A helical minibinder for deoxyuridine 5'-triphosphate nucleotidohydrolase

The site on deoxyuridine 5'-triphosphate nucleotidohydrolase posed a mixed chemical problem: a binder had to cover exposed aromatic and aliphatic side chains while accommodating an aspartate and several lysines among them. All structures and binding effects described here were computed, and none was measured.

Target sequence: MPCSEAALQPSPSKRQKGSAVGEPSARLRFTKLSKNACTPSKGSARAAGYDLYSAYDYVIPPMEKAVVKTDIQIALPAGCYGRVAPRSGLAAKHFIDVGAGVIDEDYRGNVGVVLFNFGKETFEVKKGDRIAQLICERIFYPELEEVQALDDTERGEGGFGSTGKN

Starting binder, 85 residues: QNEEDYNQYFDRRFNRRFLSFLHRLAAAMLREAEEGGGQVSEEDEEYMAAMARAIRSLSREQLSAATEEELETFRRLLEFLAERQ

Computed backbone of the complex, before any changes:
């Protein structure tokens, strides 16, 4: 539960010379914890996240789950959390879901991917398989403030296309 | 092998996860179909049919944990497939 937002933030400060991809201060740093680790990679320059790879073999029977180790550690950019998200083909084709997808900014453990097998066939994970993607998402860390009442808005209590009248 | 798995009570966390999974996958596929004017590939139609079979196999106990939004998505998926027969 490392949700402390102490001491934030040195400004990332440097501007890249001749390189324009992303903010110079936005770096996802990582280390490999074993020879089994694969470097996170993007499938394209505009991919939303970095592919994560299994460091080991796993066999996941139907209606069971496994924690698939990547054997990487990461340091997320300041102001971001990491979202572990599914690869679309696994969900639609194999009924594999990715669980527990939030990595706090200060997490330094082995990045694990929880896979649920909701299919009817055993699912095999091989060392080196791409099993998820890691997306760095900026968030605010707001202070919590309790108030007596909230302002009305045009949407008010109306959801799902409803325009309520007071 | 798992012929009884939809009749068994799942761990409560598994059931909630499964319902959420079906909802997210169905909603995404319905959204994609709507953006494509109602056209879906043969492969995607097979995936939607697999989801429909899973939804129809949910027990009353499993469904009792579904949110209204999830139930609406399940209904929309079943209706979408029924209209294509």
């Amino acid at each position: 539960m490392p949700c402390s937002e102490a001491a934030l933030q040195p400004s990332p400060s440097k501007r890249q010379k001749g390189s324009a991809v992303g903010e110079p201060s936005a770096r996802l740093r990582f280390t490999k914890l074993s020879k089994n680790a694969c470097t996170p990679s993007k499938g394209s320059a505009r991919a939303a996240g970095y592919d994560l790879y299994s460091a080991y073999d796993y066999v996941i029977p139907p209606m069971e789950k496994a924690v698939v180790k990547t054997d990487i550690q990461i340091a997320l950019p300041a102001g971001c959390y990491g979202r572990v998200a599914p690869r679309s083909g696994l969900a639609a084709k194999h009924f594999i879901d990715v669980g527990a997808g939030v990595i706090d900014e200060d997490y330094r453990g082995n990045v694990g991917v929880v896979l649920f097998n909701f299919g009817k066939e055993t699912f095999e994970v091989k060392k080196g398989d791409r099993i998820a993607q890691l997306i760095c998402e900026r968030i605010f860390y707001p202070e919590l403030e309790e108030v007596q009442a909230l302002d009305d808005t045009e949407r008010g209590e109306g959801g799902f296309g409803s325009t309520g009248k007071n | 092998q798992n012929e009884e798995d939809y009749n068994q009570y799942f761990d409560r966390r598994f059931n909630r996860r499964f319902l959420s999974f079906l909802h997210r996958l169905a909603a995404a596929m319905l959204r994609e179909a709507e953006e494509g004017g109602g056209q879906v590939s043969e492969e995607d139609e097979e995936y939607m049919a697999a989801m429909a079979r899973a939804i129809r196999s949910l027990s009353r106990e499993q469904l009792s944990a579904a949110t209204e939004e999830e139930l609406e998505t399940f209904r929309r998926l079943l209706e979408f497939l029924a209209e294509r027969q």

The starting design, the initial lead, met the target through its second and third helices. Each trial altered the current lead. Changed residues always belong to the binder, and the residues they touch belong to the target.

Trial 1 was Arg24→Lys/Leu25→Ile/Tyr47→Glu. On helix 2, Arg24 had formed a salt bridge with target Asp97 and Leu25 had covered Ala91, Ala92 and Phe95; on helix 3, Tyr47 had rested against Ala92 and Lys93. The combination was predicted to be severely damaging, and no reliable pose emerged. Reshaping both side chains over Ala92 may have spoiled the fit, although no single change could be blamed.

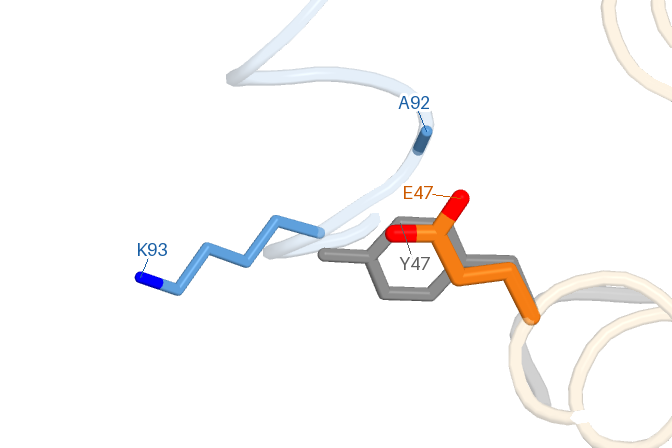
Tyr47→Glu overlaid on the earlier pose near Ala92 and Lys93, with the old side chain gray, the new one orange and target residues blue. Only one of the repeated predictions is pictured each time, with dashes for its possible hydrogen bonds; the text goes by what most predictions agree on, which may be fewer bonds.

Trial 2 made one change on helix 2, Phe14→Met, where the ring had touched target Met63, Glu64, Lys65, Phe116 and Phe118. This was predicted to be advantageous and became the current lead. Methionine kept the contacts with Met63, Phe116 and Phe118, suggesting that a flexible nonpolar chain suited this patch better than a rigid ring.

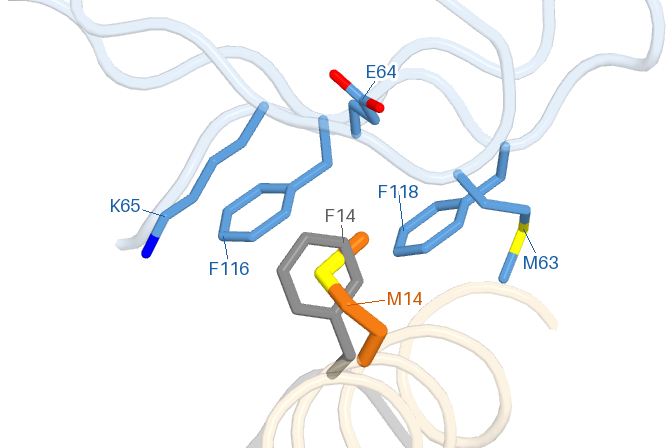
Phe14→Met beside target Met63, Glu64, Lys65, Phe116 and Phe118.

Trial 3 combined Phe18→Val/Leu25→Gln/Ala50→Ser. Phe18, on helix 2, had lain against target Met63 and Phe118, Leu25 had covered Ala91, Ala92 and Phe95, and Ala50, on helix 3, had grazed Phe95. Predicted to be highly damaging, the set left the binder without a dependable placement. Valine may have been too short, and glutamine too polar, for these hydrophobic surfaces.

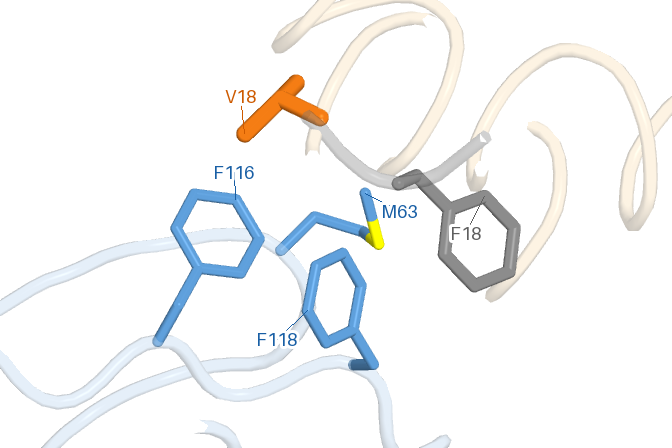
Phe18→Val near target Met63, Phe116 and Phe118.

In trial 4, Leu22→Ala/Arg24→Tyr/Ala50→Ser replaced a helix 2 contact with target Phe95, the partner of Asp97 and the alanine that brushed Phe95. The prediction was again severely damaging, and the complex could not be modelled with confidence. Less nonpolar cover for Phe95 and an uncharged ring near Asp97 were both plausible causes.

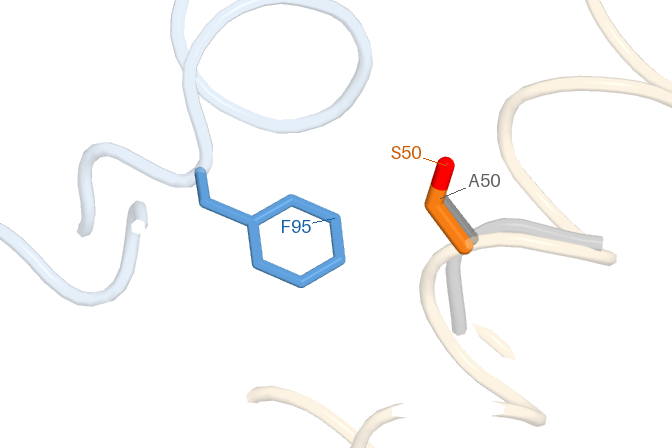
Ala50→Ser overlaid on the earlier pose beside target Phe95.

Trial 5 introduced Met14→Gln/Arg17→Lys/Phe18→His along helix 2. Met14 and Phe18 had shared target Met63 and Phe118, while Arg17 had paired with Asp97, hydrogen-bonded to the Val98 backbone and leaned on Phe116 and Phe118. These changes were predicted to be very damaging, with no credible pose. The hydrophobic face had become more polar, and lysine probably could not reproduce the way arginine's flat guanidinium group combines hydrogen bonding with aromatic packing.

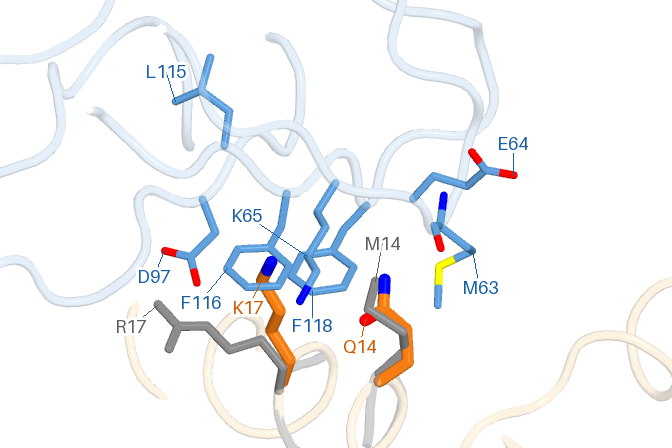
Met14→Gln/Arg17→Lys overlaid on the earlier pose near target Met63, Asp97, Phe116 and Phe118.

Trial 6 was Asn15→Tyr/Phe18→Met/Tyr47→Leu. Asn15, on helix 2, had made no lasting contact; Phe18 had met target Met63 and Phe118, and Tyr47 had met Ala92 and Lys93. The result was predicted to be strongly damaging. Tyr15 reached Met63, Met18 kept the phenylalanine's partners, and Leu47 held Ala92 but exchanged Lys93 for Phe95. These contacts did not explain so large a loss.

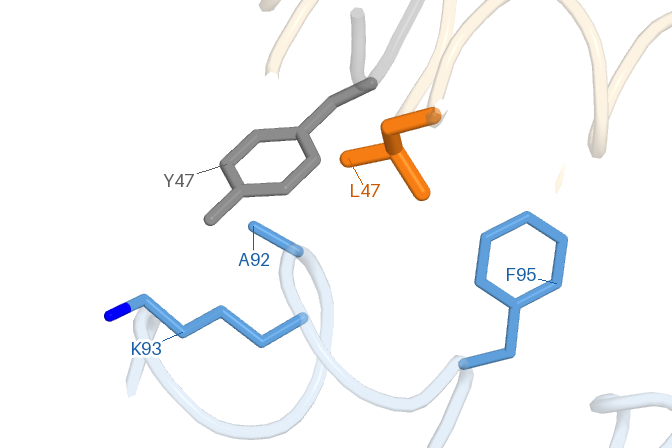
Tyr47→Leu beside target Ala92, Lys93 and Phe95.

Trial 7 applied Phe18→Val/Phe21→Gly/Tyr47→Trp. Between the contacts of Phe18 with target Met63 and Phe118 and of Tyr47 with Ala92 and Lys93, Phe21 on helix 2 had spanned Ala91, Phe95, Ile96, Asp97 and Phe118. The variant had no trustworthy pose, and its changes were predicted to be severely damaging. Glycine likely emptied the center of the interface and weakened the helix, though the other changes may have contributed.

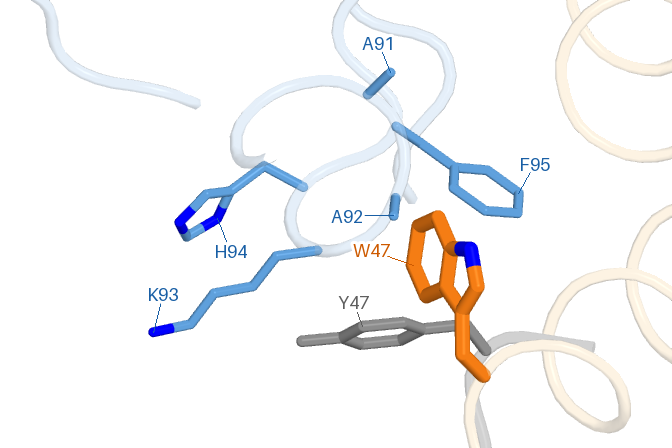
Tyr47→Trp overlaid on the earlier pose near target Ala92, Lys93 and Phe95.

For trial 8, Met14→Ser/Arg17→His/Tyr47→Trp replaced the methionine on target Met63, Phe116 and Phe118, the arginine linking Asp97 to those rings, and the tyrosine on Ala92 and Lys93. This too was predicted to be highly damaging, leaving the binding geometry unresolved. Serine offers little nonpolar surface, and histidine, shorter than arginine and mostly neutral, was probably a poor partner for Asp97.

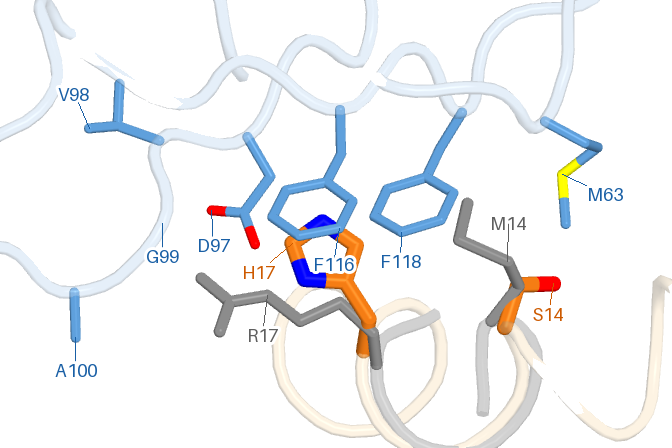
Arg17→His/Met14→Ser overlaid on the earlier pose near target Met63, Asp97, Phe116 and Phe118.

Trial 9 tested Phe18→Met/Arg31→Ala/Tyr47→Lys. Phe18 had touched target Met63 and Phe118, Tyr47 had touched Ala92 and Lys93, and Arg31, on helix 2, had no persistent partner. The set was predicted to be tolerated, with essentially no net effect, and was not carried forward. Met18 preserved its contacts, Lys47 kept only Ala92, and Ala31 stayed clear. Binder Ser57 gained a hydrogen bond to target Lys120 while Met14 lost Phe118, so small gains and losses may have cancelled.

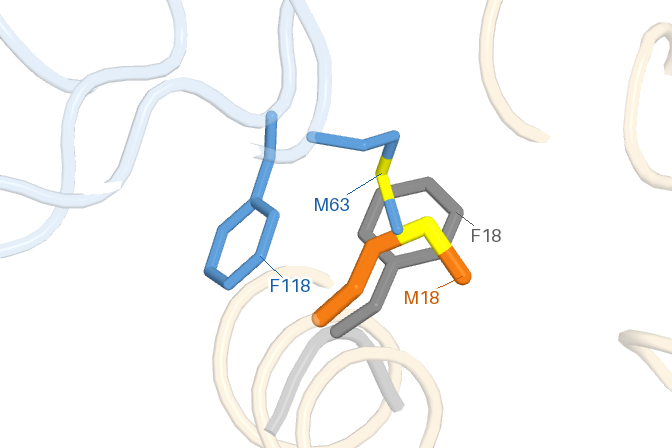
Phe18→Met beside target Met63 and Phe118.

Trial 10 comprised Phe10→Ala/Phe21→His/Leu22→Lys. Phe10, in a loop, had skimmed target Met63, Phe21 had filled the surface between Ala91, Phe95 and Phe118, and Leu22 had contacted Phe95. A severely damaging effect was predicted, and no convincing complex formed in the model. A polar ring and a charge were probably ill suited to the nonpolar center of the site.

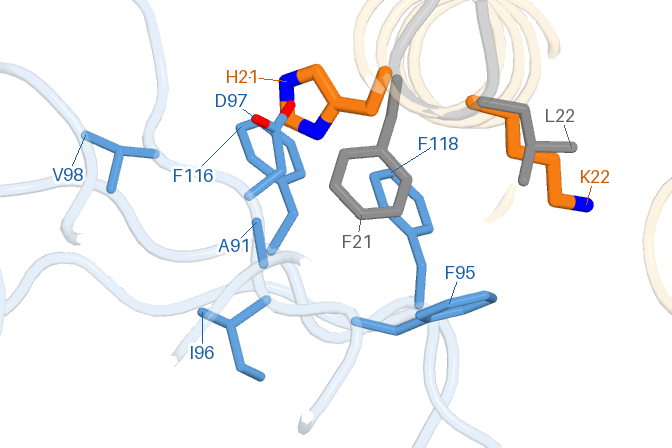
Phe21→His/Leu22→Lys overlaid on the earlier pose near target Ala91, Phe95, Asp97 and Phe118.

In trial 11, Phe18→Met/Gly36→Asn/Met51→Ala altered the ring on target Met63 and Phe118, a helix 2 glycine with no steady contact, and a helix 3 methionine lying against Phe95. Together they were predicted to be advantageous, and all entered the current lead. Met18 retained both partners, Asn36 stayed off the target, and Ala51 only brushed Phe95. Less bulk may have let the helices settle better, but the contacts showed no clear gain. Met18 had also appeared in damaging and tolerated sets, so it could not take the credit.

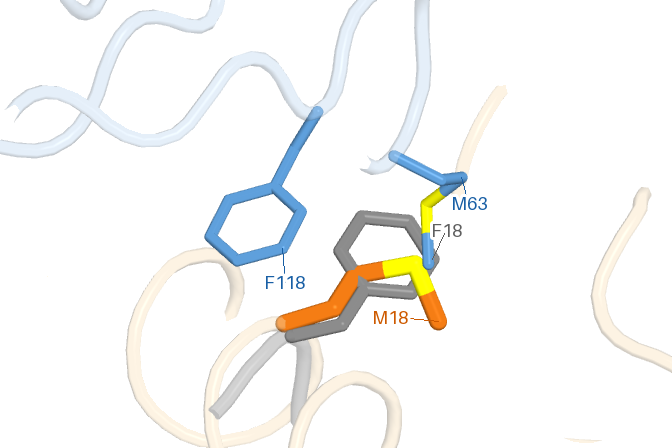
Phe18→Met with target Met63 and Phe118.

Trial 12 was Arg17→Lys/Phe21→Leu/Leu25→Phe. Arg17 had engaged target Asp97, Val98, Phe116 and Phe118, while Phe21 and Leu25 had both covered Ala91 and Phe95. Although each change kept its charge or hydrophobicity, the combination was predicted to be very damaging and gave no reliable pose. This suggested that side-chain shape mattered along this face of helix 2.

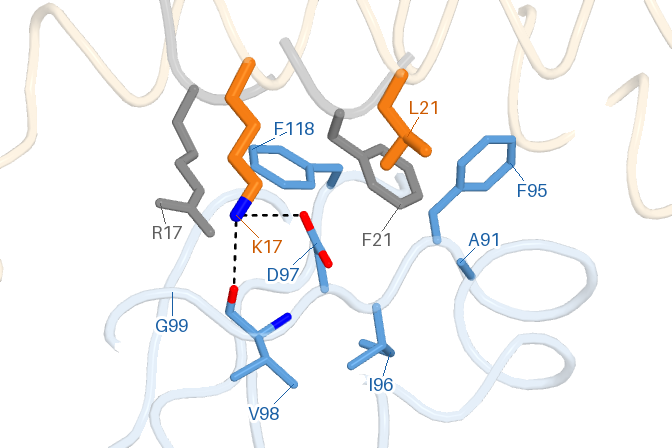
Arg17→Lys/Phe21→Leu near target Ala91, Phe95, Asp97 and Phe118.

Trial 13 introduced Gln39→Glu/Tyr47→Lys/Ala54→Arg. Gln39, in a loop, had no regular partner, Tyr47 had rested on target Ala92 and Lys93, and Ala54, on helix 3, had touched Phe95. The set was predicted to be advantageous and became the current lead. Glu39 remained out of contact, Lys47 kept the tyrosine's partners, and binder Ala50 eased off Phe95. Arg54 lay along Phe95 and Lys120 and hydrogen-bonded to the Phe118 backbone. That added reach may have outweighed the like charge of Lys120, although the change was not isolated.

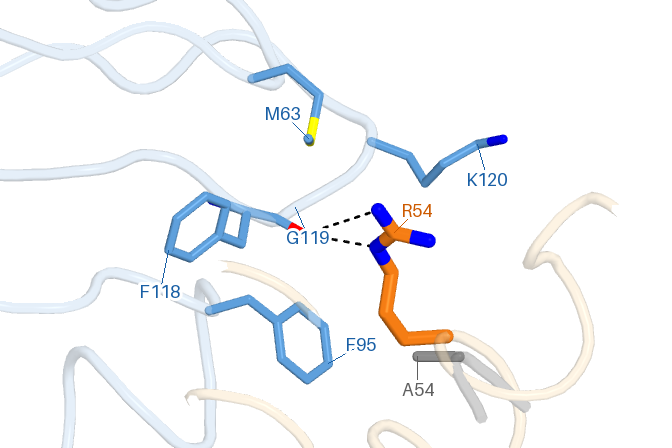
Ala54→Arg among target Phe95, Phe118, Gly119 and Lys120.

Trial 14 made Ala50→Gly/Ala51→Leu/Arg54→Tyr on helix 3. Both alanines had grazed target Phe95, and Arg54 had engaged Phe95, Lys120 and the Phe118 backbone. The changes were predicted to be damaging. Gly50 and Leu51 still made only glancing contact, whereas Tyr54 kept the arginine's interactions and added packing on Phe118, and binder Ser57 hydrogen-bonded to Lys120. The contacts did not account for the decline; glycine may have destabilized the helix.

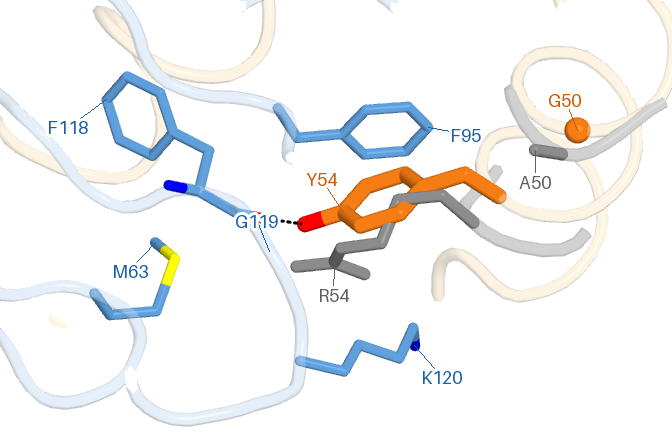
Arg54→Tyr/Ala50→Gly near target Phe95, Phe118 and Lys120.

Trial 15 examined Arg24→Lys alone, at a residue salt-bridged to target Asp97. It was predicted to be tolerated, with no appreciable difference, and the current lead was kept. Lys24 made no stable contact, so this bridge appeared dispensable, perhaps because binder Arg17 also paired with Asp97. By inference, the loss in trial 1 owed more to the changes at positions 25 and 47.

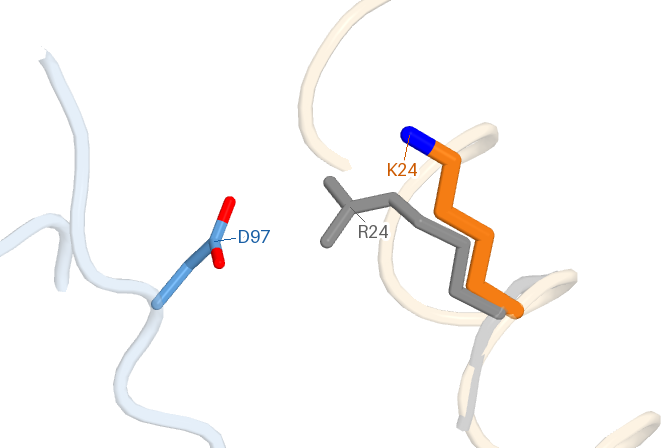
Arg24→Lys beside target Asp97.

Trial 16 combined Arg17→Gln/Phe21→Ile/Ser57→Thr. Arg17 had bridged to target Asp97 while resting on Phe116 and Phe118, Phe21 had spanned Ala91 to Phe118 across the site's center, and Ser57, on helix 3, had just reached Lys120. The set was predicted to be severely damaging, and the binder could not be placed with confidence. Losing both the charge at 17 and the broad ring at 21 was the likeliest cause.

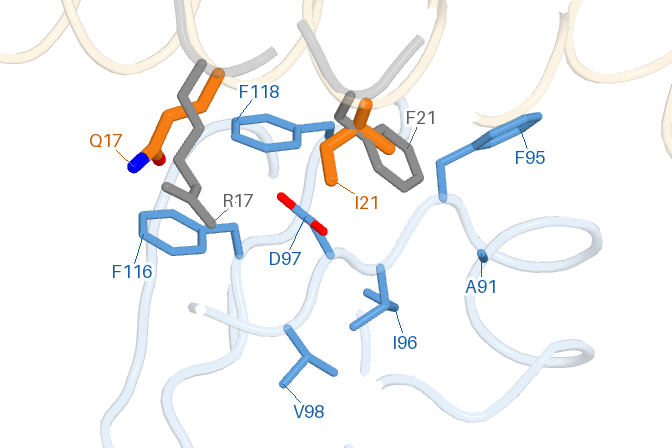
Arg17→Gln/Phe21→Ile overlaid on the earlier pose near target Phe95, Asp97, Phe116 and Phe118.

The best design overall came from trial 13 and carried Phe14→Met/Phe18→Met/Gly36→Asn/Gln39→Glu/Tyr47→Lys/Met51→Ala/Ala54→Arg. It was predicted to be far better than the start, with a confidently modelled interface.

Final sequence: QNEEDYNQYFDRRMNRRMLSFLHRLAAAMLREAEENGGEVSEEDEEKMAAAARRIRSLSREQLSAATEEELETFRRLLEFLAERQ

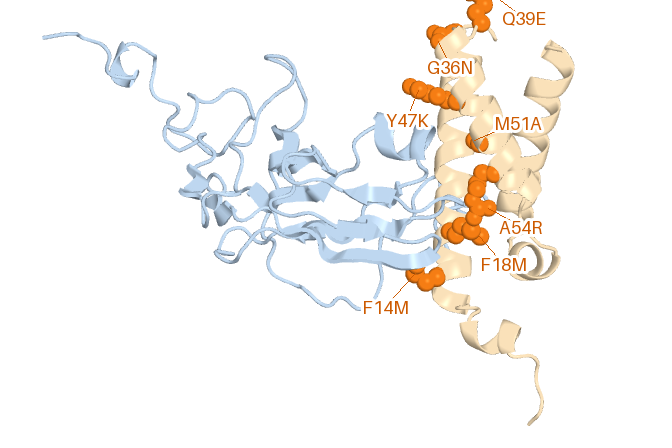
The final complex, with the target pale blue, the binder pale orange and side chains that differ from the start as orange spheres.

The predictions favored a nonpolar stripe on binder helix 2: flexible Met14 and Met18 over target Met63 and Phe118, aromatic Phe21 at the center, and Leu25 over Ala91, Ala92 and Phe95. They also favored Arg17, which paired with Asp97 while packing on Phe116 and Phe118; position 24 accepted arginine or lysine. On helix 3, the preferred set was Lys47 beside target Ala92 and Lys93, small alanines at 50 and 51, and a long Arg54 reaching the Phe118 backbone. Only the gain from Met14 was isolated. The predictions disfavored polar or truncated side chains along the stripe and every set that replaced Arg17, Phe21, Leu22 or Leu25, even conservatively, although those residues were changed only in combination.